Student: A glutamate lies among tyrosines and aliphatic side chains on a helical face of our target, the type I-A CRISPR-associated protein Csa5 from a Candidatus Bathyarchaeota archaeon.

The target sequence is: MSKLYDLFSNPAVESFGRALRYALMTCEDYASLIELEYVETPVEFAESLKKFIRRYDACARRYERETGQRSYRPNEAELDELVRLTEEYKVRTVCSALIAHALVRPAKEE

The starting minibinder is: LSKKKNFTPKEEKERRRMLSRLLELIEMDKKIASEDGDEEMLRVLREFERLLLENPNTVSIEDIKEIHADVFKEVLRLSQR

Backbone model:
């Protein structure tokens, strides 16, 4: 099994990728994806993800208020795992995996 | 005629980095679309590429960001057909 397949199947990558897709579809948060495209260092990566979590929290609170349904929230352990992955993979590769999860699978809708 | 460039050296470095990255993204997506035989996606991506390359020395950072968002928007729209 390839090393790249292991990255795409990593639970933190899948979880944040779904959160990015949800924010994109629900709140049109293109800014978070654009920032990830320009990240070059692990510090920039961590900062970008922290900004996303804050934007996502606001989006998720509004969604929960309007629909009565719970929305998944990324957590600190998943953020720490993503940052750790930038030690094993290139930062750009981790960013690309997250963006690919956000854009690639229009899975079932409702 | 096109407008003259007014970017500071710092702005020009950032502009070039952002333009290069967006063109790389478009090229990667064109390769995937070509392998998949997705002609509509290819046409859309070529149009974005043409727009960026029409004035590569004068396109602003704000224009690049707007086109980047439009690329993501179209990729998402076409992935949901």
């Amino acid at each position: 099994m390839s090393k790249l397949y292991d990255l795409f199947s990593n639970p933190a990558v899948e979880s944040f990728g779904r959160a990015l897709r949800y924010a994109l579809m629900t709140c049109e948060d293109y800014a978070s994806l654009i920032e990830l495209e320009y990240v070059e260092t692990p510090v920039e990566f961590a900062e970008s993800l922290k900004k996303f979590i804050r934007r996502y929290d606001a989006c998720a609170r509004r969604y929960e208020r309007e629909t009565g349904q719970r929305s998944y929230r990324p957590n600190e352990a998943e953020l720490d795992e993503l940052v750790r992955l930038t030690e094993e993979y290139k930062v750009r590769t981790v960013c690309s995996a997250l963006i690919a999860h956000a854009l690639v699978r229009p899975a079932k809708e409702e | 005629l096109s407008k003259k460039k007014n970017f500071t050296p710092k702005e020009e470095k950032e502009r070039r980095r952002m333009l290069s990255r967006l063109l790389e993204l478009i090229e990667m997506d064109k390769k995937i679309a070509s392998e998949d035989g997705d002609e509509e996606m290819l046409r859309v991506l070529r149009e974005f590429e043409r727009l960026l390359l029409e004035n590569p020395n004068t396109v602003s950072i704000e224009d690049i960001k707007e086109i980047h968002a439009d690329v993501f928007k179209e990729v998402l729209r076409l992935s949901q057909r």

Tutor: All structures and binding outcomes here come from computation, not measurement. Each variant is compared with its parent, the best design so far.

Student: Binder R17 forms a salt bridge with target E40 and a hydrogen bond to target Y38's backbone; binder K73 touches target Y30. Does R17→L/K73→R improve or spoil binding?

Tutor: It is predicted to spoil it. No reliable complex emerges, perhaps because leucine cannot make arginine's polar contacts.

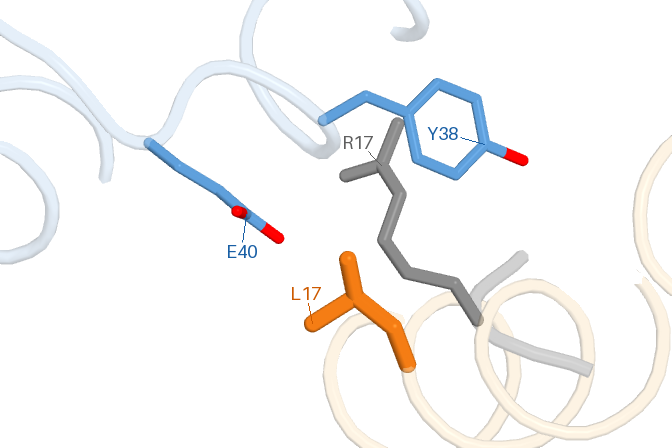
R17→L beside target Y38 and E40, with the old side chain gray, the new one orange and target residues blue. The close-ups each come from a single predicted structure, whose polar contacts are dashed; the discussion ignores those that don't recur across predictions.

Student: Summarise the consequence of L25→V/A69→I. The leucine rests on target E37, the alanine on target Y30.

Tutor: Enhanced predicted binding, so this becomes the parent. V25 only grazes target E37, while I69 reaches both Y30 and I34 on the target. Isoleucine plausibly covers hydrophobic surface that alanine leaves open, though either change could contribute.

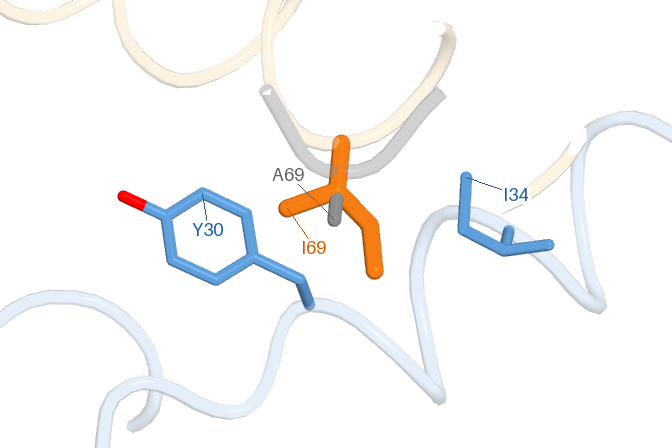
A69→I with target Y30 and I34.

Student: Binder R21 bonds to target E37's side chain and backbone and lies against target Y38; binder V75 skims target L103. Does R21→Y/V75→I favour or disfavour binding?

Tutor: It strongly disfavours predicted binding. The binder's placement becomes uncertain, possibly because neutral tyrosine cannot keep the salt bridge.

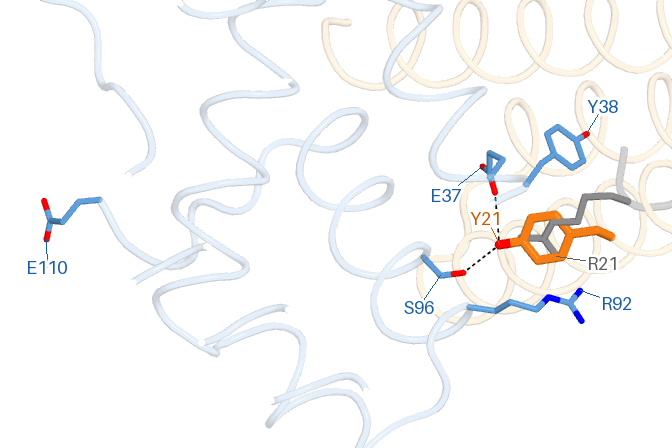
R21→Y near target E37, Y38 and R92.

Student: Any benefit from R17→M/R21→A/I69→A? The arginines pair with target E40 and E37, and the isoleucine covers target Y30 and I34.

Tutor: None; it is a large predicted liability, with no dependable pose. Giving up salt bridges and hydrophobic bulk together probably weakens the grip of both contacting helices.

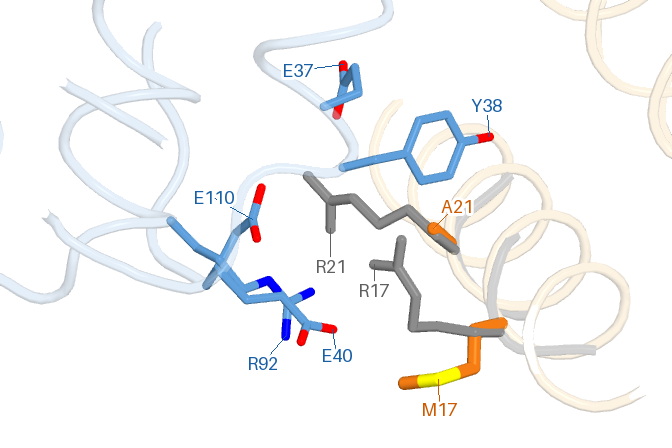
R21→A and R17→M laid onto the parent's pose, near target E37, Y38 and E40.

Student: How does R21→V/K65→I/I69→V compare with the parent? Binder R21 and I69 have those same partners, and K65 brushes target I34.

Tutor: It is expected to bind far more weakly, and no convincing arrangement appears. Valine cannot pair with target E37, which may be part of the cost.

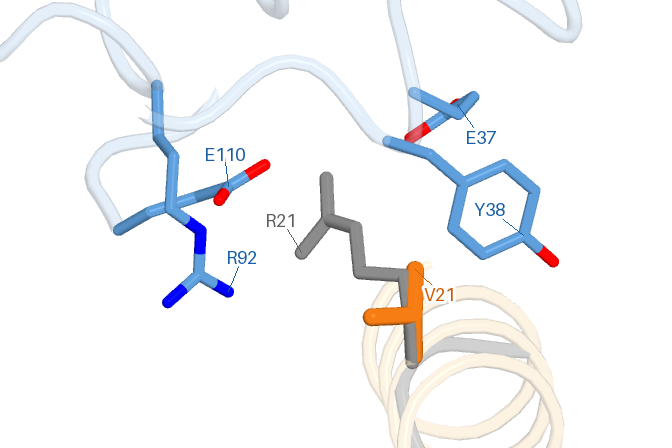
R21→V laid onto the parent's pose, near target E37, Y38 and R92.

Student: Weaker or stronger with I69→L/F72→H? Binder I69 meets target Y30 and I34, while F72 nestles among target Y30, L33, I34, E37, I99 and L103.

Tutor: Much weaker, by prediction, without a trustworthy pose. Histidine is smaller and more polar than phenylalanine, so it probably suits that largely hydrophobic pocket poorly.

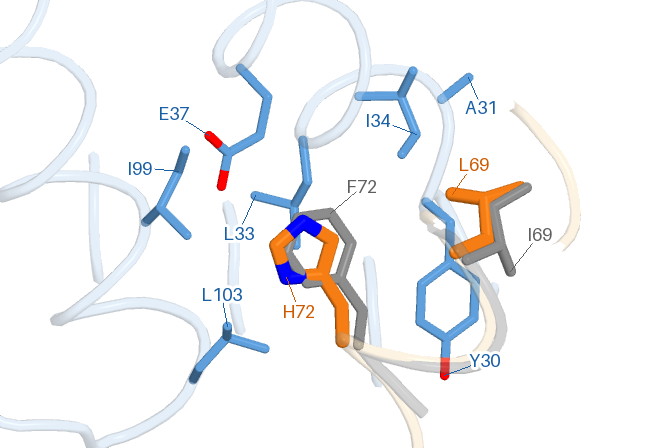
F72→H and I69→L laid onto the parent's pose, among target Y30, L33, I34 and L103.

Student: Binder D29 and E74 have no steady partners, and L76 touches target M25. Does D29→M/E74→A/L76→M tend to improve or spoil binding?

Tutor: It improves modelled binding and is carried forward. The pose shifts: M29 lies on target A100, L103 and V104, M76 meets target R21 and L24, and A74 stays out of contact. Binder M28 gains target F8 and S96, although binder M18 loses its backbone hydrogen bond to target Y38. Replacing a charge beside a hydrophobic patch is a likely contributor, since burying a carboxylate is costly.

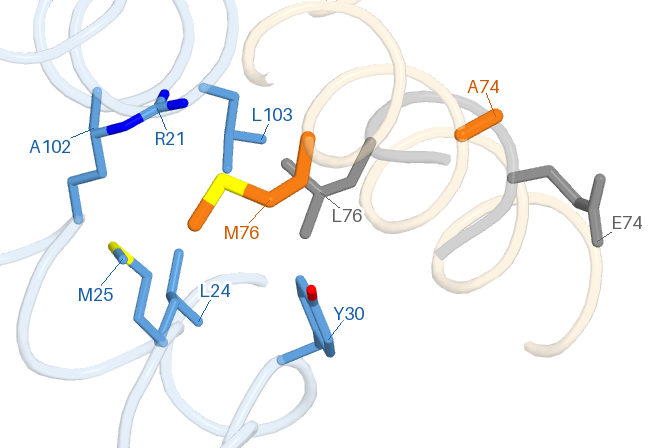
L76→M and E74→A, with target R21, L24 and M25.

Student: What is the consequence of M29→F/M76→L, replacing the methionines that make those new contacts?

Tutor: Enhanced binding in the prediction, giving a new parent. F29 keeps target A100, L103 and V104, and the restored L76 touches target L24 and L103. A rigid ring may cover the patch better than flexible methionine, but the leucine could matter too.

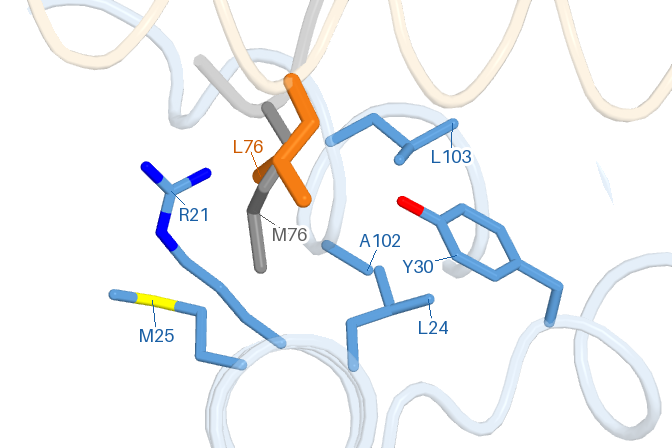
M76→L near target R21, L24 and L103.

Student: Does M28→F/K31→S/F48→K favour binding or disfavour it? Binder M28 contacts target L4, S96 and A100, K31 touches target M1, and F48 has no regular target partner.

Tutor: It disfavours computed binding. F28 keeps methionine's partners, while S31 and K48 make no lasting contact, and binder H68 loses its hydrogen bond to target E37. Lysine at 48 might also disturb the binder's own packing.

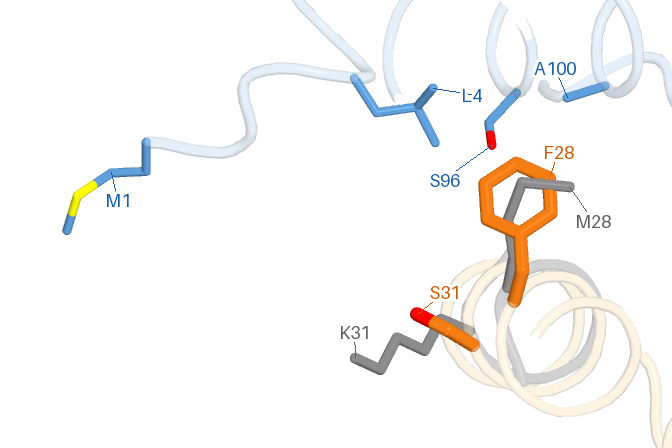
M28→F and K31→S with target M1, L4, S96 and A100.

Student: Binder M18 leans on target Y38; binder H68 touches target I34 and hydrogen-bonds to target E37. Any benefit from M18→V/H68→Q?

Tutor: None; the predicted penalty is large. The binder sits differently, with V18 off the target and Q68 keeping only the hydrogen bond. That suggests the bond alone cannot make up for the lost packing.

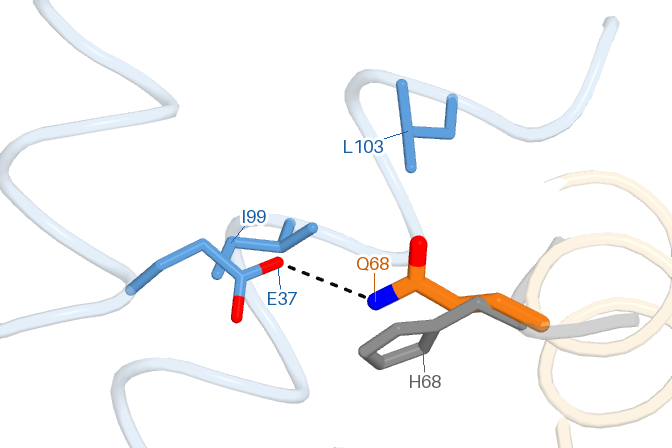
H68→Q near target E37, I99 and L103, with the parent laid onto the new pose.

Student: Describe how R17→Y/R21→E/S79→L binds. Binder R17 pairs with target E40, binder R21 lies against target E37, Y38 and R92, and S79 hydrogen-bonds to target L103's backbone.

Tutor: Far more weakly than the parent, the prediction says, with no credible placement. Glutamate might suit target R92, but could repel target E37, and the other changes remove a salt bridge and serine's hydroxyl.

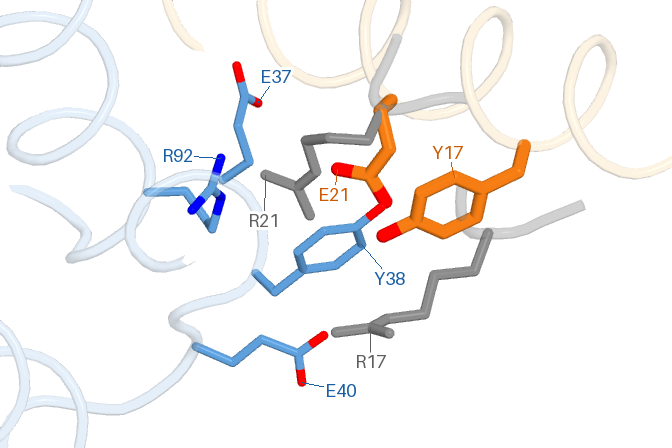
R21→E and R17→Y with target E37, Y38, E40 and R92.

Student: Binder I32 touches target V104, and K73 target Y30. Weaker or stronger with I32→F/K73→F?

Tutor: Much weaker, as modelled. The complex is too uncertain for contacts to explain why, though the rings may be too bulky for these positions.

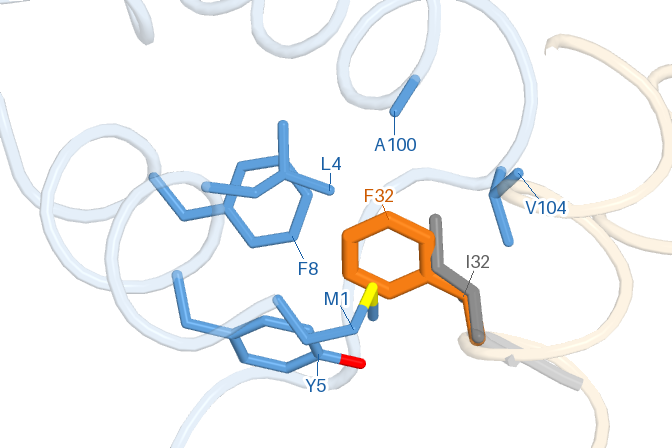
I32→F laid onto the parent's pose, near target L4, Y5, F8 and V104.

Student: Does R21→E/F29→Y/F72→N improve or spoil things? The arginine lies by target E37, F29 on the patch around target V104, and F72 in the pocket by target I34.

Tutor: It badly spoils predicted binding. In a different pose, E21 hardly reaches target E37 and R92, Y29 moves to target L4, F8 and T93, and N72 touches just target A100. As with histidine, a polar residue at 72 may forfeit the hydrophobic anchor.

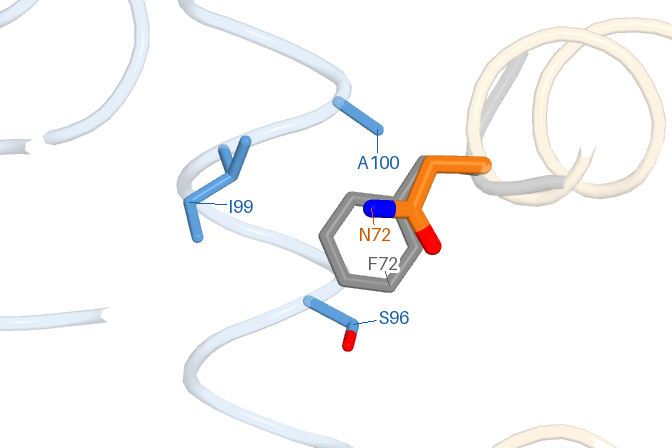
F72→N near target S96, I99 and A100, with the parent laid onto the new pose.

Student: Sum up the effect of R21→Y/K31→F. The arginine contacts target E37, Y38 and R92, the lysine target M1.

Tutor: Reduced predicted binding. Y21 keeps those neighbours and hydrogen-bonds to target E40, while F31 touches target M1 and Y5. However, target E37 loses its hydrogen bond with binder H68 and its contact with binder F72, which may outweigh the gains.

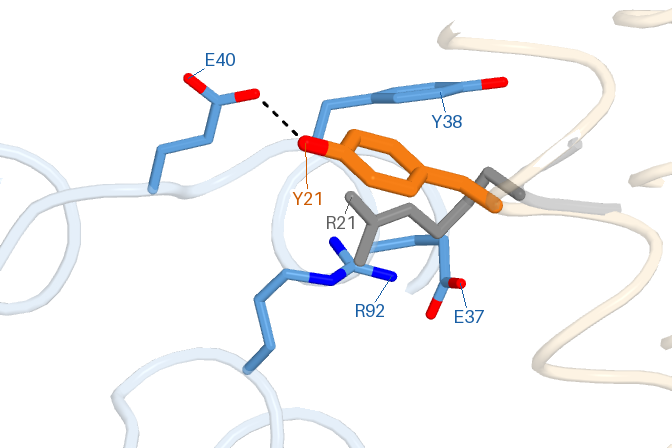
R21→Y among target E37, Y38, E40 and R92.

Student: Binder S79 bonds to target L103's backbone and touches target V104; Q80 rests on target M25. Is binding favoured or disfavoured by S79→E/Q80→W?

Tutor: Strongly disfavoured, in the prediction. E79 hydrogen-bonds to target R105's backbone, and W80 to target L103's while lying against target R21, M25 and R105. Binder H68 switches its hydrogen bond from target E37 to Y38, and binder K31 leaves target M1. These contacts don't readily explain so large a drop.

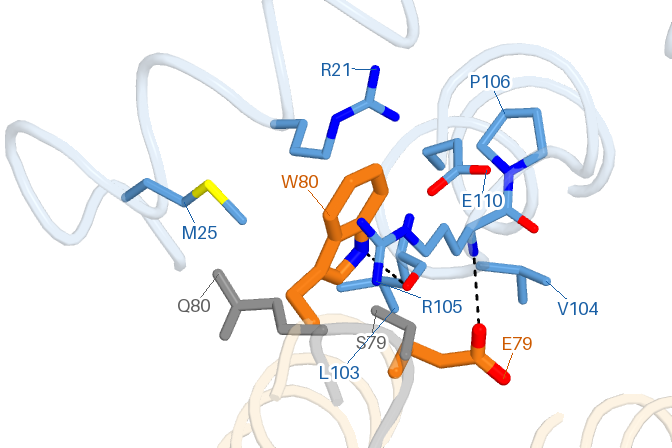
Q80→W and S79→E with target R21, M25, L103 and R105.

Student: Any benefit from M28→I/L76→F/Q80→M? The old residues touch target L4, S96 and A100, target L24 and L103, and target M25, respectively.

Tutor: No predicted benefit and no clear harm, so the parent stays. F76 adds target R21 and M25, whereas I28 and M80 make only glancing contact. Gains and losses may roughly cancel.

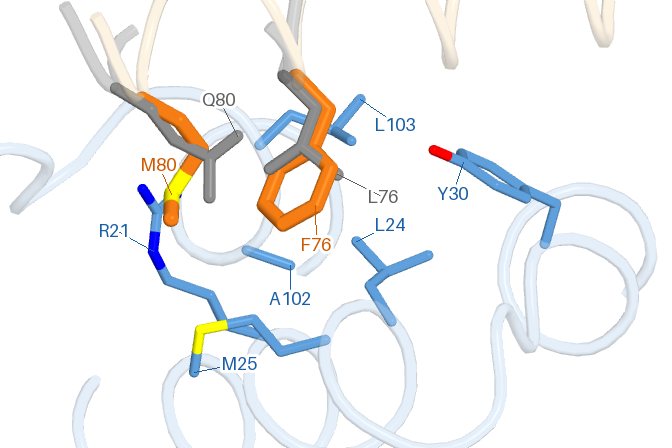
L76→F and Q80→M near target R21, L24, M25 and L103.

Student: How does L76→A/S79→M bind relative to the parent? The leucine sits against target L24 and L103, and the serine bonds to the latter's backbone.

Tutor: It is computed to bind far more weakly, with no settled pose. Alanine probably leaves a hydrophobic gap, and methionine cannot donate serine's hydrogen bond.

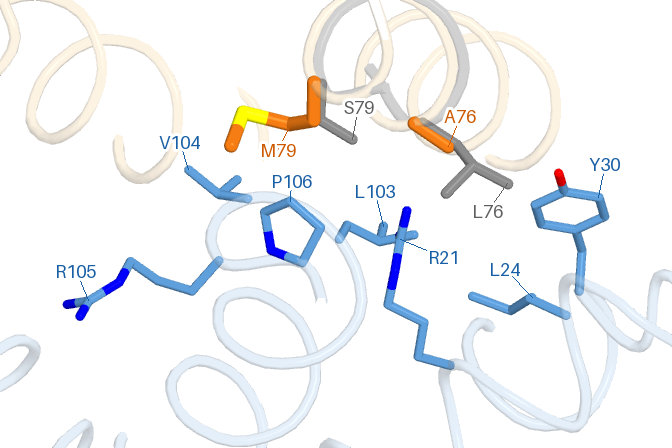
L76→A and S79→M near target L24, L103 and V104.

Student: Which design comes out best overall?

Tutor: The one carrying L25→V/D29→F/A69→I/E74→A, predicted to bind far better than the start, with a confidently modelled interface.

Its sequence is: LSKKKNFTPKEEKERRRMLSRLLEVIEMFKKIASEDGDEEMLRVLREFERLLLENPNTVSIEDIKEIHIDVFKAVLRLSQR

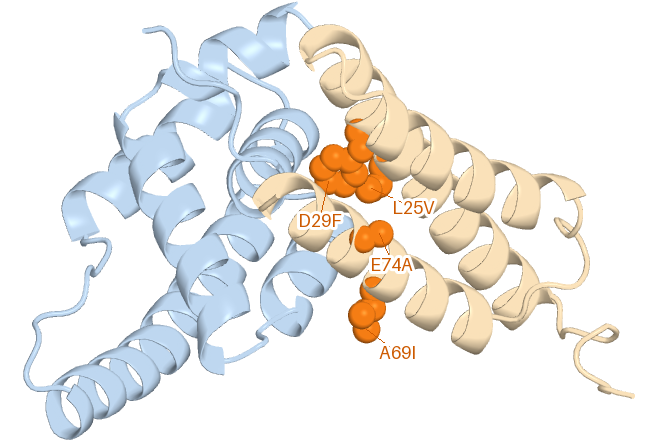
The whole final complex, target pale blue and binder pale orange, with side chains that differ from the start as orange spheres.

Student: So what does this target want from a binder?

Tutor: The predictions favour a hydrophobic centre supplied by the binder's first and third helices. That means phenylalanine at 72 in the pocket lined by target L33, I34, I99 and L103, phenylalanine at 29 over target A100, L103 and V104, and isoleucine at 69 against target Y30 and I34. Position 76 seems to need a sizeable nonpolar side chain near target L24, with leucine, methionine and phenylalanine all accommodated.

Around that centre, they favour keeping binder R17 paired with target E40, binder M18 on target Y38, binder R21 and H68 beside target E37, and a small hydrogen-bond donor at 79 for target L103's backbone.

They disfavour variants that replace those arginines, put polar residues at 72, enlarge 79, or add rings at both 32 and 73. Since the changes come in groups, each position's role remains an inference, and extra contacts alone do not ensure better predicted binding.